Biochemist: The target is adenylyl-sulfate kinase from Actinomycetes, and its sequence is: MPDLPTLPPVGVPVLWLCGPSGVGKSTVGWAIFDQLSRTGVRSAFLDLDQVGLCYPAPADDPDNHRIKMANLGRVWPTYRSAGVRCLVLSGGVVTAGDAGAYTAAVPDAALTICRLRAGAAELRARFFRRGWRHDLVDESVAEAEVLDRTGFADLCVDTDGLAVPEVARLVRERAGGWPQR
The binder is a 94-residue miniprotein, and the starting template is: MVDYEKLLREAIESDDLSFIKDKLFDILKELAKSDLPADEAWAIFFDLMSLFMPYLEAKHGSPFEPRDSFDEPSPIEEFNLFYKAFRKMMRERR

In silico complex, binder last:
């Protein structure tokens, strides 16, 4: 490009936690938000699974991605007007195409996608300790396998053997001291 | 007609989370196999969740508080698991 305008402005940091059902996406997201709020960083947290809670889901969009993207796109400017310096997102995304479509909803974001990972044995043990004894565990393991194949995340943090606050700190460290500029 | 809410209330009286979850899952399977129209079955699903979510919140605290352990599930996370399971059951109904 022979005539570039100004360099694009540095976007507002957005950290997106993804992973299989039951891996603790929103749990870690709240822990990061708590850490930031205690330091006085103006931050927000949004759980995409909550803003997509709209029934019934269309047959061609069973996870309500269209509503999730629309709601994120409407909420994002509100956070920015309130002076929010960073946003933590949680929500399951299993394809690179879906991740790319969500980027369009937050056009001025510096997006970092972090996959949270737990081994199959650890996922099964967590479900068991939570009192689950049904085949939902198999579905979570299958989602984890899809995520292993897709490779769209900027970083991956293993959660096995760690407490929630430890994972929250590790995610931020692996993301370069997120939301640090 | 099956009184799904009474079945869940009775399970909740046990104060045994694993038993309550197993019973709720079985109640949802029975609901999905019923002859009820889909919108009525979904309405009952949400009624059942409105009984279960306060129990979870009493056990595990607010969904908007940090957790120390992955063994202390957020009520929201638990809702999402049941929602996904019931949605799958309803799709397989046909």
């Amino acid at each position: 490009m022979p005539d570039l305008p100004t360099l694009p402005p540095v976007g507002v940091p957005v950290l997106w936690l993804c992973g299989p059902s039951g891996v603790g996406k929103s749990t870690v997201g709240w822990a990061i938000f708590d850490q930031l709020s205690r330091t006085g960083v103006r931050s927000a947290f949004l759980d995409l699974d909550q803003v997509g809670l709209c029934y019934p889901a269309p047959a061609d969009d069973p996870d309500n991605h269209r509503i999730k993207m629309a709601n994120l796109g409407r909420v994002w400017p509100t956070y920015r007007s309130a002076g929010v310096r960073c946003l933590v997102l949680s929500g399951g995304v299993v394809t690179a195409g879906d991740a790319g479509a969500y980027t369009a909803a937050v056009p001025d974001a510096a997006l970092t996608i972090c996959r949270l990972r737990a081994g199959a044995a650890e996922l099964r043990a967590r479900f068991f300790r939570r009192g689950w004894r049904h085949d939902l565990v198999d579905e979570s393991v299958a989602e984890a396998e899809v995520l292993d194949r897709t490779g769209f995340a900027d970083l991956c943090v293993d959660t096995d053997g760690l407490a929630v606050p430890e994972v929250a700190r590790l995610v931020r460290e692996r993301a370069g001291g997120w939301p640090q500029r | 007609m099956v009184d799904y809410e009474k079945l869940l209330r009775e399970a909740i009286e046990s104060d045994d989370l694993s038993f309550i979850k197993d019973k709720l899952f079985d109640i949802l399977k029975e609901l999905a196999k019923s002859d009820l129209p889909a919108d009525e079955a979904w309405a009952i699903f949400f009624d059942l969740m409105s009984l279960f979510m306060p129990y979870l919140e009493a056990k595990h605290g607010s969904p908007f508080e940090p957790r120390d352990s992955f063994d202390e599930p957020s009520p929201i996370e638990e809702f999402n698991l049941f929602y996904k399971a019931f949605r799958k059951m309803m799709r397989e109904r046909r």
Everything here is computed: a model predicts the structures and judges each interface, and no assay stands behind any verdict.
The first mutant combines K21V and F25Y on the binder's helix 2 with P63A in the loop before helix 4. In the template, K21's side chain hydrogen-bonds to the backbone of target R130 and lies against W132. F25 touches H134 and L136, and P63 only grazes W30. What happens?

Structural biologist: The triple mutant is predicted to bind better, so it becomes the template. V21 now touches R130, G131 and W132, while Y25 contacts W132 and H134. A63 is still at the margin, though its neighbor F64 gains a backbone hydrogen bond to W30. A plausible reason is that uncharged valine suits the flank of W132 better than lysine does, but the three mutations arrive together and can't be ranked.

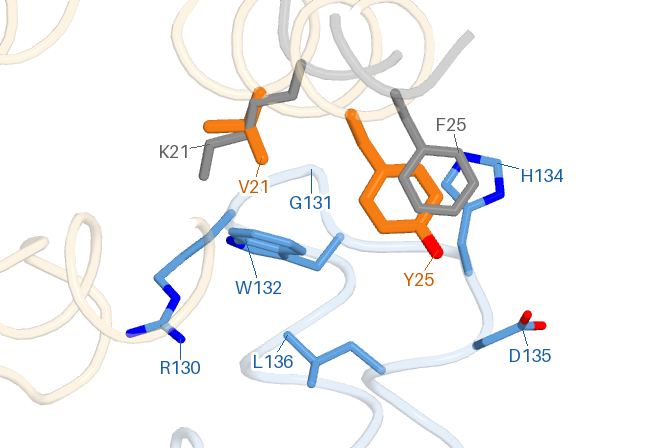
Close-up of K21V and F25Y, with the old side chains gray, the new ones orange, and target residues R130, G131, W132, H134, D135 and L136 blue. The close-ups each come from a single predicted structure, whose polar contacts are dashed; the text counts only contacts that most of the models share.

Biochemist: Next, D68A and F70I in the same loop, plus A85L on helix 4. D68 pairs backbone to backbone with target V164. F70 is buried among G24, V28, R126, T159, V164 and V167, and A85 lies near L136 without much contact. How does this mutant fare?

Structural biologist: It is computed to be strongly unfavorable, and the template stays. I70 keeps only R126, T159 and V164, A68 loses the backbone pairing, and L85 finds W132. Isoleucine is smaller than phenylalanine and has no ring, so it probably fills the pocket less well. The lost pairing at 68 could matter too, and this mutant doesn't separate them.

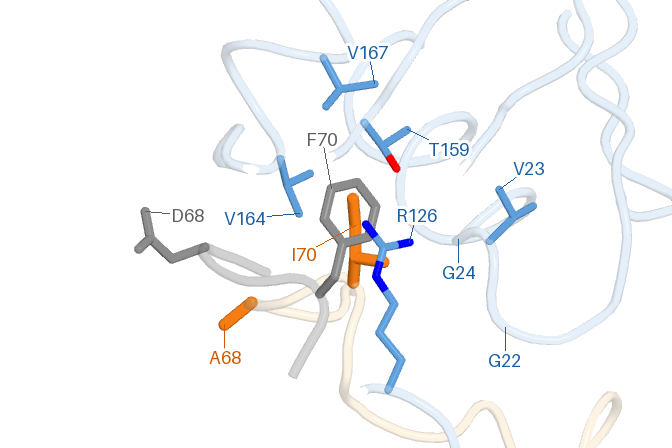
Close-up of F70I and D68A, with target residues G22, V23, G24, R126, T159, V164 and V167.

Biochemist: Now a single mutation, S74F, at the end of the loop leading into helix 4. S74 makes only marginal contact with target T27. Does a large aromatic ring help or hurt there?

Structural biologist: It helps: the mutant is a better predicted binder and becomes the template. F74 reaches S26, T27 and W30. The likely reason is simple, since a large nonpolar ring covers surface that a small polar serine left almost untouched. Nearby, the backbone hydrogen bond to W30 passes from F64 to A63.

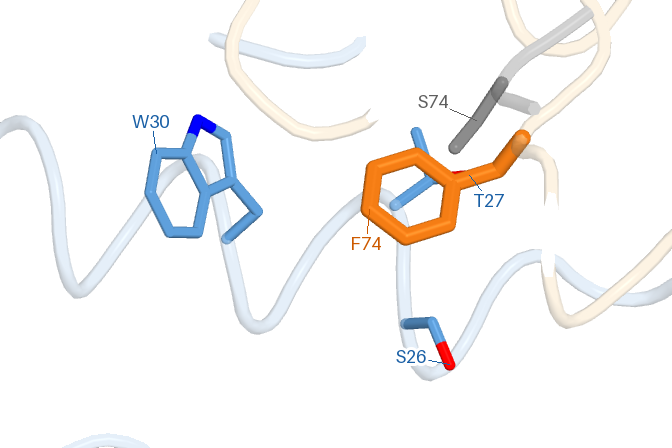
Close-up of S74F, with target residues S26, T27 and W30.

Biochemist: Keep F74 in mind, because the next mutant changes it to leucine. It carries F70A, F74L and L81N. F70 still fills its pocket, F74 touches S26, T27 and W30, and L81, on helix 4, sits among S21, F127, W132 and L136. What is the verdict?

Structural biologist: A large predicted loss, so F70, F74 and L81 all stay. A70 retains only R126, L74 gives up W30, and N81 keeps W132 and L136 but not S21 or F127. All three changes remove nonpolar bulk, which probably explains the direction of the result, though not each mutation's share.

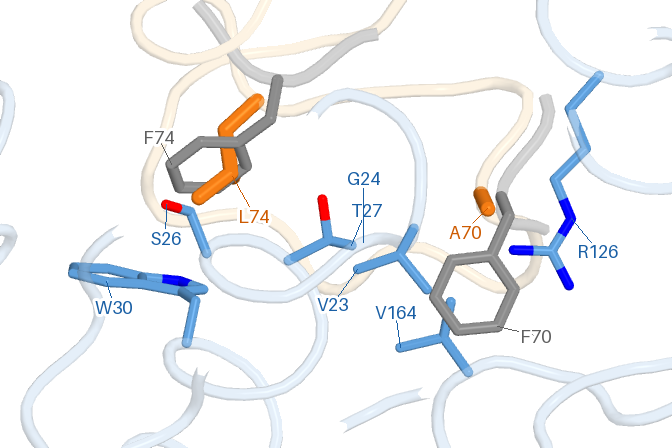
Close-up of F70A and F74L, with target residues V23, G24, S26, T27, W30, R126 and V164.

Biochemist: Another triple: F46W on helix 3, D68F in the loop and L81K on helix 4. F46 rests on target Y55, D68 has its backbone pairing with V164, and L81 has the nonpolar surroundings you just described. Can a lysine live there?

Structural biologist: Not in this combination, which is predicted to bind far worse; the template is unchanged. K81 still touches F127 and W132, and its side chain hydrogen-bonds to the backbone of L136. W46 stays on Y55, but F68 loses the pairing with V164. The whole binder also shifts in the model, and F74 loses T27. A charge among nonpolar residues is a likely cost, but the shift blurs any assignment.

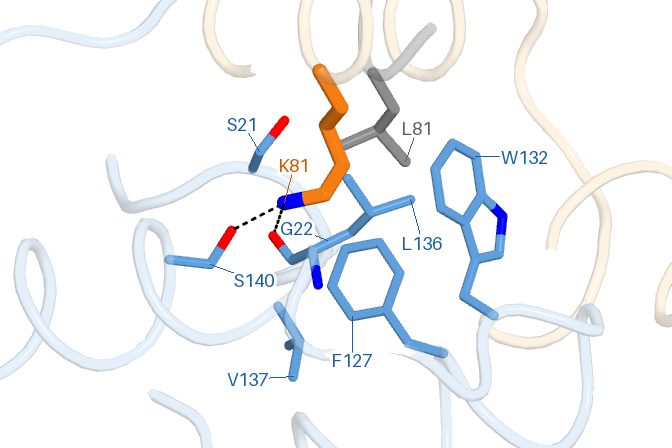
Close-up of L81K, with target residues S21, G22, F127, W132, L136, V137 and S140.

Biochemist: Then a pair: F64S in the loop and Y83V on helix 4. F64 lies against target W30, and Y83 against Y55. Both mutations take away an aromatic ring. Where does that lead?

Structural biologist: To a predicted gain, and both mutations are carried forward. S64 makes a backbone hydrogen bond to W30, while V83 touches L53 as well as Y55. Elsewhere the changes are mixed: D26 gains a hydrogen bond to H134, but D22 loses its salt bridge with R133. Compact, nonpolar valine may simply fit better beside L53 and Y55, yet the pair was tested only together.

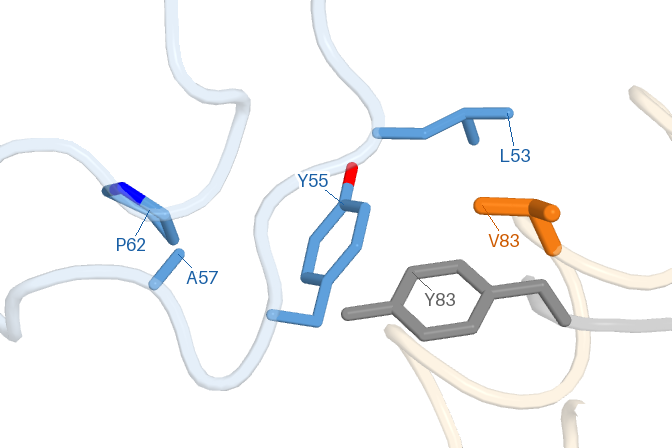
Close-up of Y83V, with target residues L53, Y55, A57 and P62.

Biochemist: On this template, E77Y stands alone. E77, near the start of helix 4, has side-chain hydrogen bonds to the backbone of target G22, V23, G24 and S26, plus one to S26 itself. It also touches G22 and G24. Could tyrosine, which is polar but uncharged, take over?

Structural biologist: The model says no, and by a wide margin: this is a far poorer predicted binder, and E77 stays. Y77 keeps contact with G22 and G24, but only the hydrogen bond to the backbone of G22 survives. Since nothing else was mutated, the loss belongs to this position. The likely reason is that a bulky, neutral ring can't replace a compact acid that bonds to so much of the glycine-rich loop.

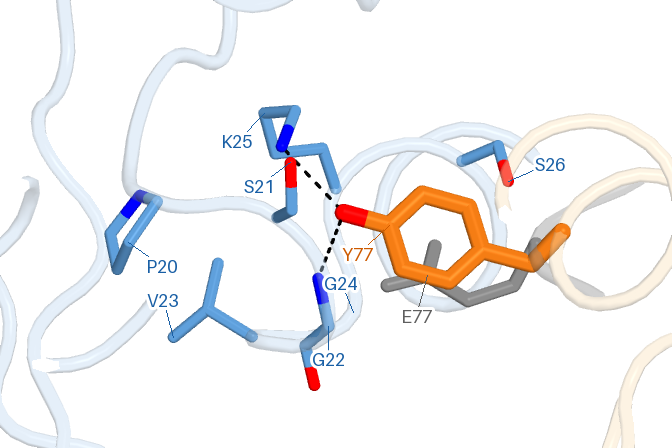
Close-up of E77Y, with target residues P20, S21, G22, V23, G24, K25 and S26.

Biochemist: Next come V21I on helix 2, and E78R and L81S on helix 4. V21 touches G131 and W132. E78 forms a salt bridge with R130 and a hydrogen bond to W132. L81 now contacts S21, G22, F127, W132 and L136. What does the mutant do?

Structural biologist: It is computed to be highly unfavorable, so the template stands. I21 holds the same two contacts as valine. R78 hydrogen-bonds to the backbone of R130 and touches W132, but the salt bridge is gone, and S81 is left with W132 alone. Putting a positive charge where an acid faced R130 is a probable fault. The shortened side chain at 81 may be just as costly.

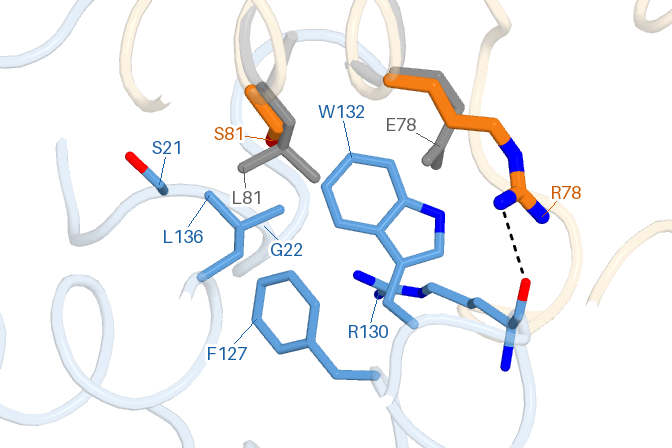
Close-up of L81S and E78R, with target residues S21, G22, F127, R130, W132 and L136.

Biochemist: A single change on helix 3: A38L. A38 touches target P56. Does a larger nonpolar side chain add anything?

Structural biologist: Nothing that registers. The mutant is predicted to bind about as well as the template, which is kept. L38 touches P56 and no other target residue, so the extra bulk seems to find no new partner.

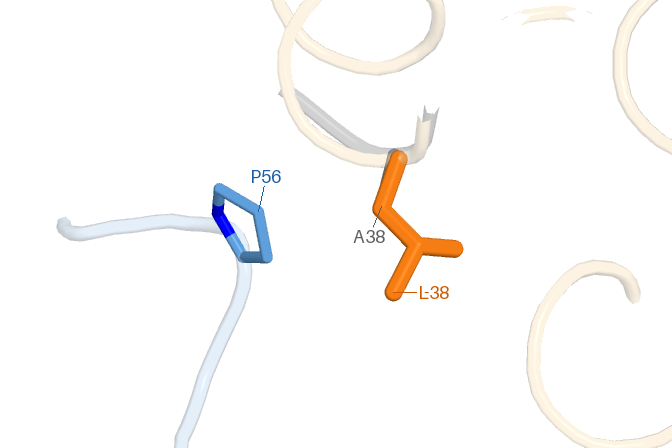
Close-up of A38L, with target residue P56.

Biochemist: K84R, on helix 4, swaps one positive charge for another. K84 touches S21, L136 and E139, and forms salt bridges with E139 and E143. Is arginine any different?

Structural biologist: Hardly: there is no meaningful predicted change, and K84 stays in the template. R84 keeps both salt bridges and adds a hydrogen bond to S21, while giving up contact with L136. The preserved charge probably accounts for the tie.

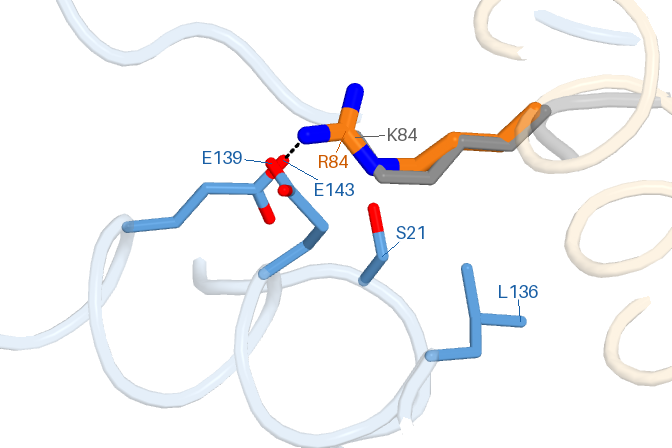
Close-up of K84R, with target residues S21, L136, E139 and E143.

Biochemist: The next mutant returns to earlier positions with V21K, S64Y and V83L. V21 touches G131 and W132, S64 has its backbone hydrogen bond to W30, and V83 sits on L53 and Y55. How does it compare?

Structural biologist: It is a poorer predicted binder, so the template remains. K21 again hydrogen-bonds to the backbone of R130 and touches W132, but loses G131. Y64 lies against W30 without the backbone bond, and L83 keeps both of valine's contacts. Y25 also loses W132. Charge beside W132 may be part of the problem, but the three mutations can't be separated.

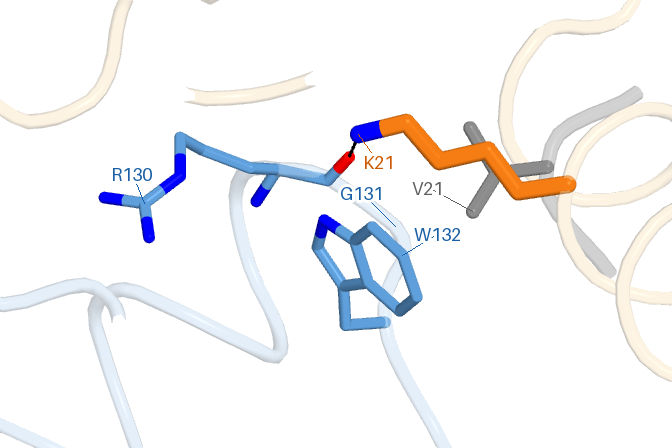
Close-up of V21K, with target residues R130, G131 and W132.

Biochemist: Now R67M and F74L in the loop, with R91M near the end of helix 4. R67 touches T27, and F74 covers S26, T27 and W30. R91 touches P62 and forms a salt bridge with D63. What is the prediction?

Structural biologist: The mutant is predicted to bind worse, and all three original residues stay. L74 holds the same three residues here and adds a backbone hydrogen bond to T27, so its contacts don't explain the loss. M67 only skims T27, V164 and P165. M91 still touches P62 but, being uncharged, can't keep the salt bridge with D63, which is one likely contributor.

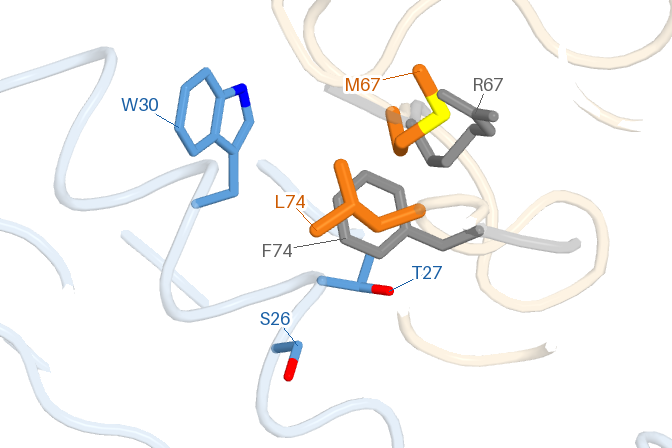
Close-up of F74L and R67M, with target residues S26, T27 and W30.

Biochemist: R87Y, alone on helix 4, also removes a positive charge. R87 touches Y55 and D63, hydrogen-bonds to Y55 and forms a salt bridge with D63. Can an aromatic ring compensate?

Structural biologist: Not according to the model, which gives a plain predicted loss; R87 stays. Y87 lies against Y55 and its side chain hydrogen-bonds to the backbone of A57, but D63 loses its charged partner. That is the likeliest cause, although a few distant contacts, such as A38 with P56, also disappear.

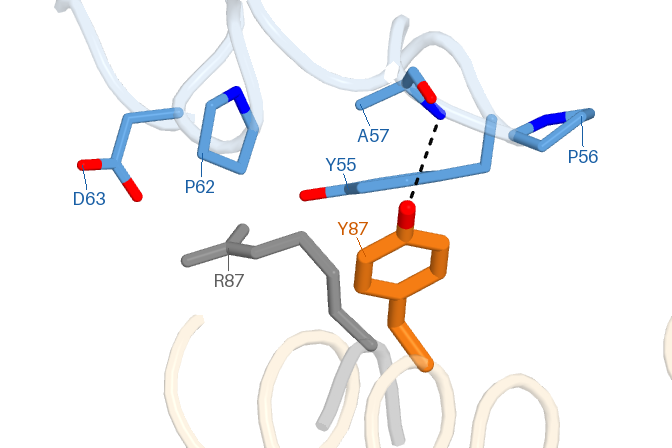
Close-up of R87Y, with target residues Y55, P56, A57, P62 and D63.

Biochemist: Another triple: A63V and D68S in the loop, and E78A on helix 4. A63 has a backbone hydrogen bond to W30, D68 pairs with V164 through its backbone, and E78 has its salt bridge with R130 and hydrogen bond to W132. What follows?

Structural biologist: A large predicted loss, and the template is retained. V63 and S68 both keep their backbone bonds. A78 merely touches W132, having no charge to offer R130. That makes position 78 the likeliest culprit, though the contacts don't prove it.

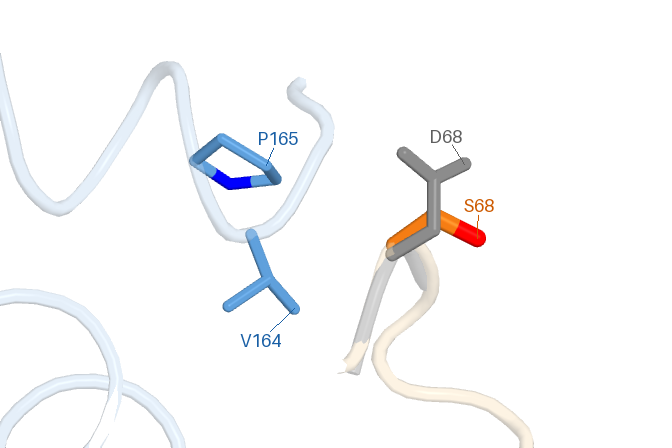
Close-up of D68S, with target residues V164 and P165.

Biochemist: And D26Q on helix 2? D26 hydrogen-bonds to target H134, and glutamine is polar but neutral.

Structural biologist: The two are computed to be about equal, so D26 is kept. Q26 barely meets H134, and the hydrogen bond is gone. That bond therefore seems to contribute little to the predicted binding.

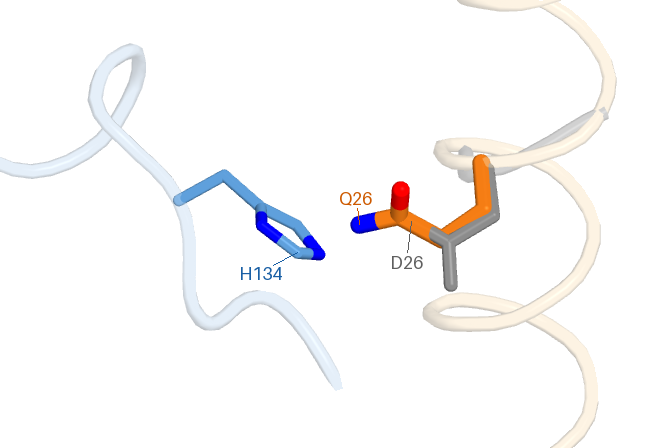
Close-up of D26Q, with target residue H134.

Biochemist: So which design is the best overall?

Structural biologist: The template that came out of the F64S and Y83V mutant. It carries K21V, F25Y, A63 in place of P63, F64S, S74F and Y83V, and it is a far better predicted binder than the starting design, with a confidently modelled interface. Its sequence is: MVDYEKLLREAIESDDLSFIVDKLYDILKELAKSDLPADEAWAIFFDLMSLFMPYLEAKHGSASEPRDSFDEPFPIEEFNLFVKAFRKMMRERR

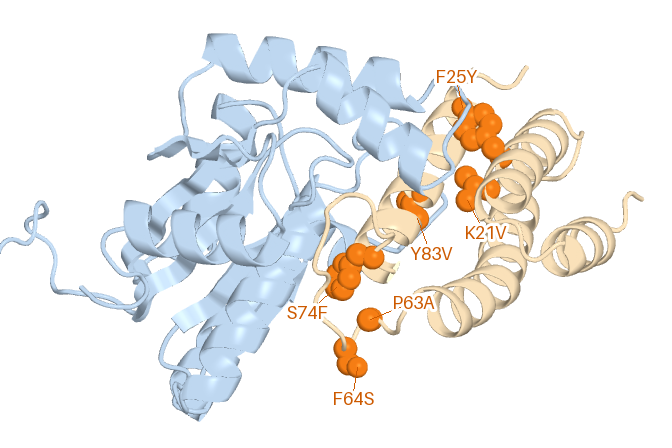
The whole final complex, with the target pale blue, the binder pale orange, and the side chains that differ from the start shown as orange spheres.

Biochemist: What, then, does this target want from a binder?

Structural biologist: The predictions favor an acid at 77, facing the target's glycine-rich loop, and a positive charge at 87 for D63; single mutations support both. They also favor a large aromatic at 74, over S26, T27 and W30. Phenylalanine beats serine there on its own, while leucine appears only in losing combinations.

Other lessons are less certain because mutations came together. Phenylalanine at 70 suits its pocket, and isoleucine and alanine both appear in poor mutants. Leucine at 81 looks right among F127, W132 and L136, since asparagine, lysine and serine all accompany large losses. An acid at 78 matches R130, where arginine and alanine fare badly in company. Valine at 21 and 83 and serine at 64 belong to the best design, but none was tested alone.

Positions 26, 38 and 84 are more forgiving of the changes tried: losing the acid at 26, enlarging 38, or exchanging lysine for arginine at 84 changes little. What the predictions advise against is a bulky neutral ring at 77, losing the charge at 87 and, more tentatively, polar or charged side chains at 81 or shrinking the ring at 70.